# A nanobody against an AIG1-type G domain

The target was an AIG1-type G domain-containing protein from Percomorphaceae, possibly a single domain of it.

Target sequence: TVKISVVTSGQTFGAHDELLNQLGRKLELLQTDRDRSSVTMLFCPITSRVGSDVEAAMSNLSGTGDQNVILVLMHHTRDPSYSTAGTDWADVYPNVISSVHVLFHESVPGLLTCSQNNMAVDQMLRKL

Starting nanobody, numbered sequentially rather than by an antibody scheme: QVQLQESGGGLVQPGGSLRLSCAASGSTYDLDVMGWYRQDPGKGRELVALIITPTKTHYAGSVKGRFTISRDNAKNTVYLEMSSLKPEDTAVYYCNALADIGPGLIERFWGQGTQVTVSS

Folding the sequences together gives this model.
């Protein structure tokens, strides 16, 4: 059983819940408050520039300075071939243990069906 | 396509200084996160410094206080001012940029690298 807390920095249209459901099919996840969790999952929808959106999300995550964070960058696109190559934010923020990228769109229930989302789920499973 | 061209590498004695430059060309894409990585033979690339936002930078612990990253947005050029160089700073230095290259596409670009050698 993995105790997690869930934080969103913007509107995900239910996409982060679908990601949690997919993880829950492979792991026992228990959502708790941040004080009782071992990992915070920070869902960061990208609405402008990646650097600015990530900095803002991390700055607003107060009171958890030593908490392990999985940073989930959520790219709002209908294009399932959208490239998510980018900075490894674990190199930048000492409390980030993994950064992953997923694709979602408000017009598509849950997450887009694409290899990037499958790889993101696998990456998170290896860290949880 | 975005192309990144590094310059300014070379041989320098311990305690010396170098200034690396990385010019971005070949595209009108807005560049987002830009920075420098370095690589020893047989190892992966290690982060050296990033410009995350116009007002936020990050440095690896091993170079903090000795290296300074800056950017000239008008020239699409990023610089790495290296001082108090040590033999362990010897590596190939790579420029890196994140760019929005089309609708729904973000891509990471690398330069070809410039050798920095610190030895007496």
């Amino acid at each position: 059983t993995v105790k997690i807390s869930v934080v969103t920095s913007g509107q995900t249209f239910g996409a982060h819940d679908e990601l949690l459901n997919q993880l829950g099919r492979k792991l026992e996840l228990l959502q708790t408050d941040r004080d009782r969790s071992s990992v915070t999952m920070l869902f960061c929808p990208i609405t402008s520039r990646v650097g600015s959106d990530v900095e803002a999300a991390m700055s607003n995550l107060s009171g958890t300075g030593d908490q392990n964070v999985i940073l989930v960058l959520m790219h709002h696109t209908r294009d399932p071939s959208y490239s998510t190559a980018g900075t490894d934010w674990a190199d930048v923020y000492p409390n980030v243990i993994s950064s992953v990228h997923v694709l979602f769109h408000e017009s598509v229930p849950g997450l887009l069906t694409c290899s990037q989302n499958n790889m993101a789920v696998d990456q998170m499973l290896r860290k949880l | 396509q975005v192309q990144l061209q590094e310059s300014g590498g070379g041989l320098v004695q311990p305690g010396g200084s170098l200034r690396l430059s990385c010019a971005a060309s070949g595209s009108t894409y807005d560049l987002d996160v830009m920075g420098w990585y370095r690589q020893d033979p047989g190892k992966g690339r290690e982060l050296v410094a990033l410009i995350i936002t116009p007002t936020k930078t990050h440095y690896a612990g091993s170079v903090k206080g000795r290296f300074t990253i800056s950017r000239d947005n008008a020239k699409n050029t990023v610089y790495l001012e290296m001082s108090s160089l040590k033999p362990e700073d010897t590596a190939v230095y790579y420029c890196n940029a994140l760019a929005d290259i089309g609708p729904g596409l973000i891509e990471r670009f690398w330069g070809q690298g410039t050798q920095v050698t610190v030895s007496s």

Every structure and binding outcome described here was computed, and none was measured.

Mutant 1. The first swap was V33D, in CDR1 of the starting nanobody, which served as the initial reference. Val33 had rested against Trp89, in a target helix. The swap was predicted to weaken binding severely, and the reference stayed. The mutant could not be placed reliably on the target, so its contacts were unknown. Most likely, a carboxylate that has to shed water was a poor substitute for a small hydrophobic group beside the indole ring.

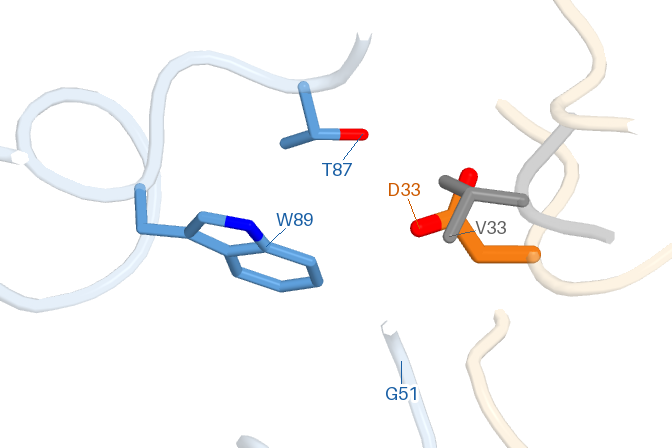
V33D near target Gly51, Thr87 and Trp89, with the old side chain in gray, the new one in orange and target residues in blue. These views use one predicted model apiece and draw its polar contacts as dashes; some don't hold up in repeat predictions, and the text doesn't count them.

Mutant 2. L98F put an aromatic ring into CDR3, where Leu98 had contacted the target's Val50. Predicted binding fell sharply, and the swap was dropped. Again no trustworthy complex emerged. Phenylalanine is as hydrophobic as leucine but larger and more rigid, so the ring may simply not have fitted.

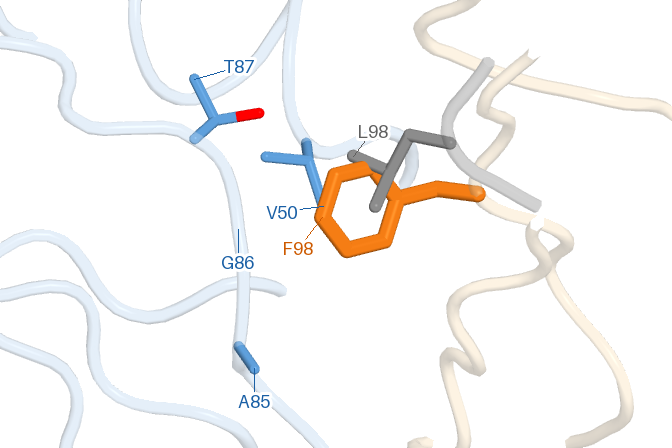
L98F with target Val50, Ala85, Gly86 and Thr87.

Mutant 3. Further along CDR3, R108K replaced an arginine that lay against target loop residues Ala85 and Gly86 and hydrogen-bonded to the Gly86 backbone. This was predicted to strengthen binding, and the mutant became the reference. Lys108 kept the same interactions, while the nanobody's Ile106 lost its packing against target Tyr82. The contacts did not explain the gain, though a slimmer side chain may have sat more easily against the loop.

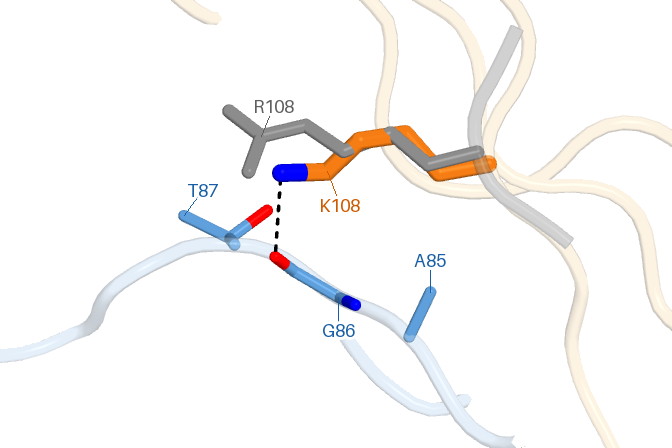
R108K beside target Ala85, Gly86 and Thr87.

Mutant 4. L98E introduced an acid at the nanobody's Leu98, which in the new reference lay against target Gly86. The prediction was for stronger binding, so Glu98 was carried forward with Lys108. The glutamate kept the Gly86 contact and added hydrogen bonds to both the backbone and the side chain of target Thr87. Elsewhere, the nanobody's Asp32 stopped packing against target Val50. This stretch of loop offers polar groups that neither leucine nor phenylalanine can satisfy, and a flexible acceptor probably suited it better.

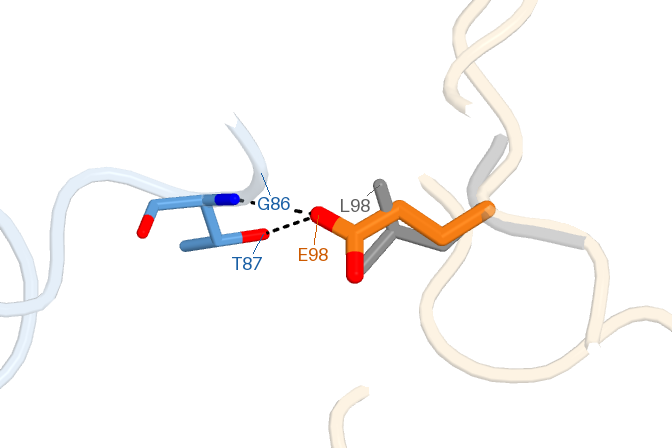
L98E next to target Gly86 and Thr87.

Mutant 5. G104S added a side chain to a CDR3 glycine whose backbone hydrogen-bonded to His75, on a target strand. A large loss of binding was predicted, and Gly104 was retained. The mutant had no dependable position on the target. Glycine can adopt backbone angles that are costly for other residues and allows a very close approach, and either property may have been needed to reach His75.

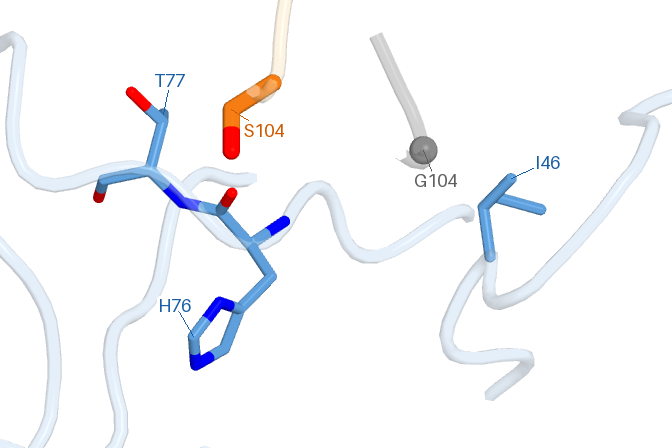
G104S laid onto the earlier design's pose, with target Ile46, His76 and Thr77.

Mutant 6. The neighboring CDR3 swap, P103R, replaced a proline that only grazed target His76. It was predicted to weaken binding and was not kept. Arg103 made the same marginal contact, so the interface offered no explanation. The proline may have been helping to hold CDR3 in shape, something a long, flexible arginine would do less well.

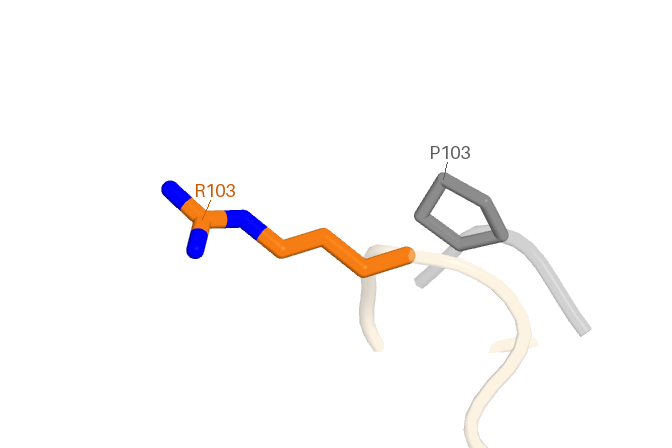
P103R, with no target residue close enough to be drawn.

Mutant 7. D100T removed a charge from CDR3, at an aspartate that just brushed target Ser48. Binding was predicted to weaken, leaving the reference unchanged. Thr100 touched Ser48 just as lightly, and the contacts gave no reason for the loss. One possibility was that the aspartate supported the loop's conformation better than a beta-branched residue could.

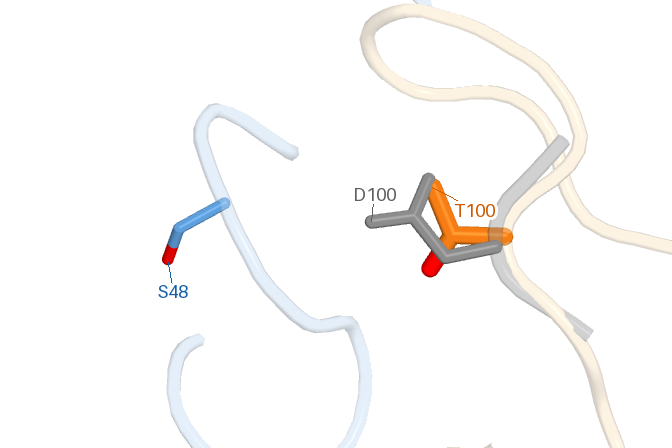
D100T near target Ser48.

Mutant 8. I101D made a hydrophobic CDR3 residue acidic, at a position where Ile101 had only a glancing contact with target Tyr82. The mutant was predicted to bind far more weakly and was set aside. Asp101 had no persistent contact with the target. In the same loop, Leu105 lost its packing against target Thr77, while Ile106 gained a contact with target His75. These shifts suggested that the isoleucine had helped organize CDR3, although a charge near the tyrosine ring may also have been unfavorable.

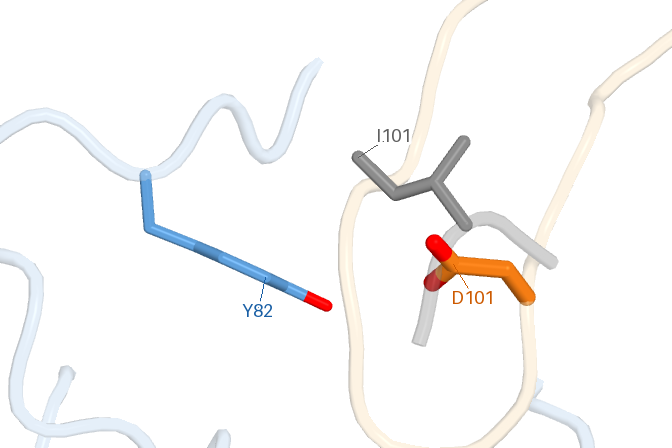
I101D near target Tyr82.

Mutant 9. L105A shortened the CDR3 leucine that lay against both Thr77 and Tyr82 in a target loop. Predicted binding dropped steeply, and the leucine stayed. Ala105 still touched Tyr82 but no longer reached Thr77. The full side chain was probably needed to cover the surface between them, and a methyl group buried too little of it.

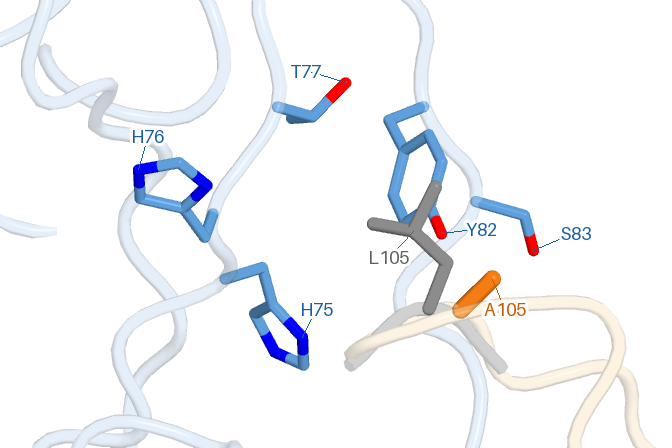
L105A among target His75, His76, Thr77, Tyr82 and Ser83.

Mutant 10. K108S replaced the CDR3 lysine, which by now packed only against target Gly86, with a short neutral residue. The swap was predicted to strengthen binding, and the mutant carrying Glu98 and Ser108 became the reference. Ser108 merely skimmed target Ala85, while the nanobody's Ile106 picked up a contact with target His75. Each step from arginine to lysine to serine had been favored, which suggested that bulk here cost more than its contacts returned. Loss of the positive charge could also have contributed to this second step.

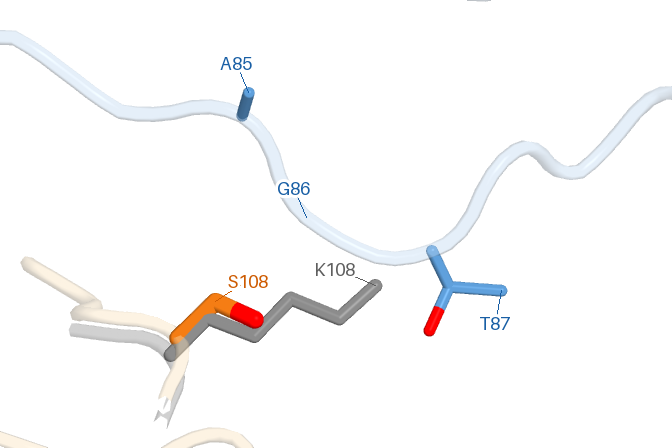
K108S beside target Ala85, Gly86 and Thr87.

Mutant 11. E107L placed a hydrophobic side chain at a CDR3 glutamate that had no lasting contact with the target. Weaker binding was predicted, so Glu107 remained. Leu107 found no steady partner either, and neighboring Ile106 lost its contact with target His75. The cause was unclear, but the leucine may have disturbed the loop while burying nothing against the target.

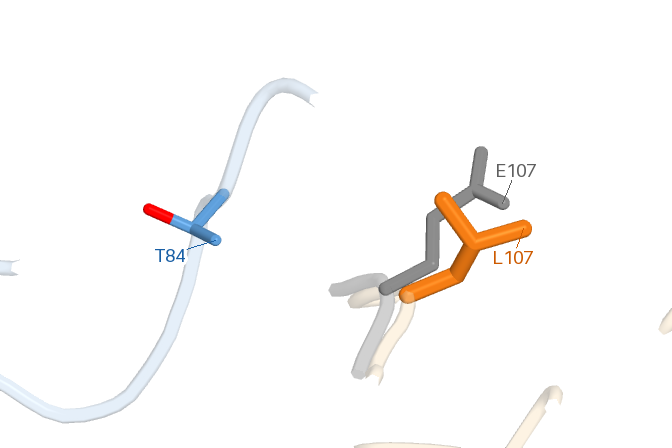
E107L near target Thr84.

Mutant 12. I106V trimmed a well-connected CDR3 residue. Ile106 sat against target Val50, His75 and Thr84, and its backbone hydrogen-bonded to Tyr82 and Thr84. Predicted binding was essentially unchanged, and the reference stood. Val106 kept the Val50 contact and the backbone hydrogen bonds but gave up packing against His75 and Thr84. That packing apparently mattered little, which also argued against the His75 contact as the whole explanation for mutants 10 and 11.

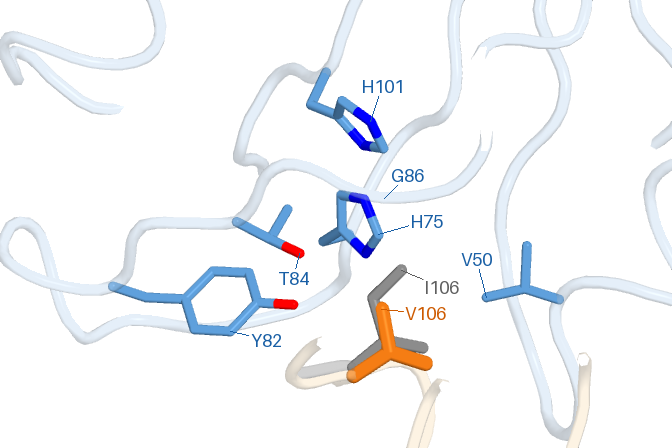
I106V surrounded by target Val50, His75, Tyr82, Thr84, Gly86 and His101.

Mutant 13. I106T put a hydroxyl at the same position, where the isoleucine contacted target Val50, His75, Tyr82 and Thr84. It made no appreciable difference to predicted binding and was not adopted. Thr106 kept the Val50 contact and the backbone hydrogen bond to Tyr82, and it engaged Thr84 through a side-chain hydrogen bond. In CDR2, His58 gained a hydrogen bond to the backbone of target Val92. Isoleucine, valine and threonine are all beta-branched, and that shared shape may have mattered more than polarity.

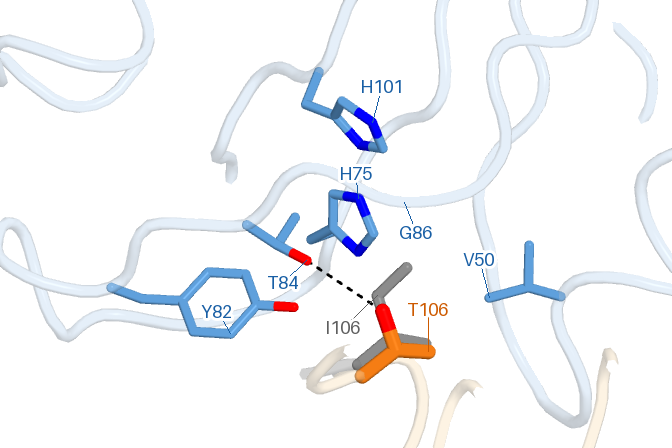
I106T surrounded by target Val50, His75, Tyr82, Thr84, Gly86 and His101.

Mutant 14. Back in CDR1, D32E lengthened an aspartate that lay against target Arg49 and hydrogen-bonded to the backbone of Val50 and Gly51. Binding was predicted to stay about the same, and Asp32 was kept. Glu32 packed against Arg49 and Gly51, hydrogen-bonding to the Gly51 backbone and to both backbone and side chain of Ser52. The nanobody's Ile52 and His58 gained interactions with target Val92, but its Val33 lost contact with Trp89. Either acid seemed able to accept hydrogen bonds at the start of this helix, and the gains and losses probably cancelled.

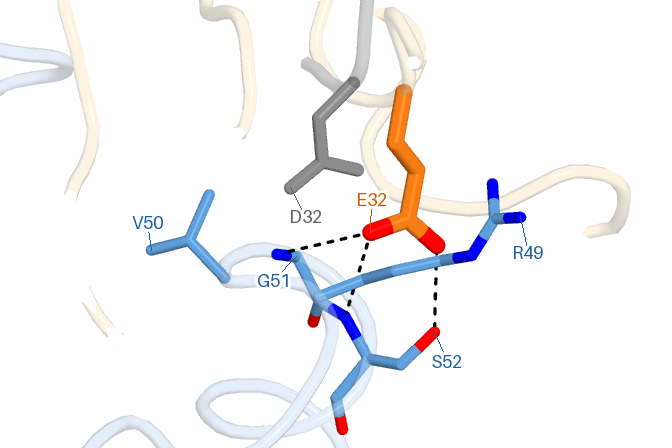
D32E with target Arg49, Val50, Gly51 and Ser52.

Mutant 15. L31F enlarged a CDR1 leucine that engaged the target only through a backbone hydrogen bond to Arg49. The predicted effect on binding was negligible, and the reference did not change. Phe31 preserved that bond and added nothing. Because the interaction ran through the main chain, the choice of side chain probably had little influence.

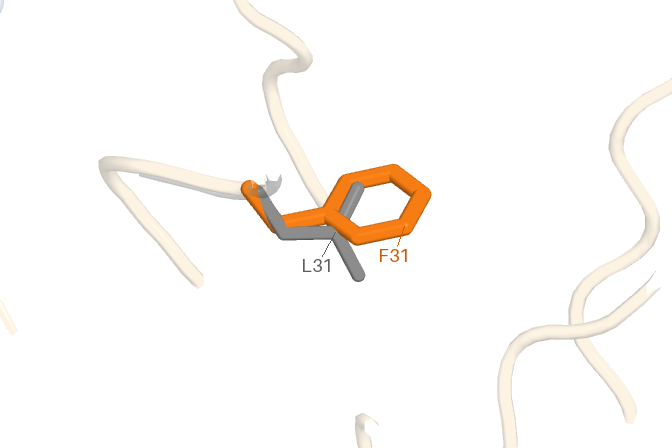
L31F, with no target residue close enough to be drawn.

The best design overall was mutant 10, which differed from the starting nanobody by L98E/R108S. It was predicted to bind far more strongly than the start, with a confidently modelled interface.

Final sequence: QVQLQESGGGLVQPGGSLRLSCAASGSTYDLDVMGWYRQDPGKGRELVALIITPTKTHYAGSVKGRFTISRDNAKNTVYLEMSSLKPEDTAVYYCNAEADIGPGLIESFWGQGTQVTVSS

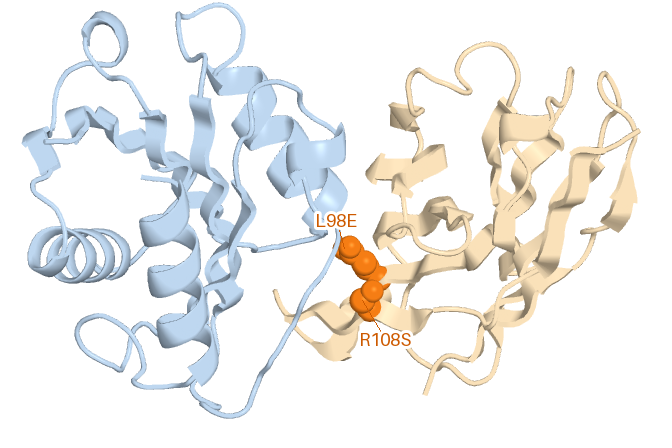
The final complex, with the target in pale blue, the nanobody in pale orange and the side chains that differ from the start as orange spheres.

Along the target's helices, the predictions favored a small hydrophobic residue at nanobody position 33 against Trp89, and accepted either acid at 32 beside target Val50 to Ser52. The final model also had a salt bridge from the nanobody's Asp30 to target Arg49. Its Ile52, Thr53, Lys56, His58 and framework Leu47 contacted the helical surface spanning target Gly51 to Glu55 and Trp89 to Val92, but none of these residues was varied.

In CDR3, the predictions favored glutamate at 98 to hydrogen-bond with target Thr87, glycine at 104 against His75, and leucine at 105 to reach both Thr77 and Tyr82. A small neutral residue was preferred at 108, while any of the three beta-branched residues served at 106. They disfavored an acid at 33 or 101, an aromatic ring at 98, a serine at 104 and truncation at 105. Asp100, Ile101, Pro103 and Glu107 made little or no contact with the target, yet the swap tried at each was predicted to weaken binding, so sparse contact was no sign that a CDR3 position could be changed freely.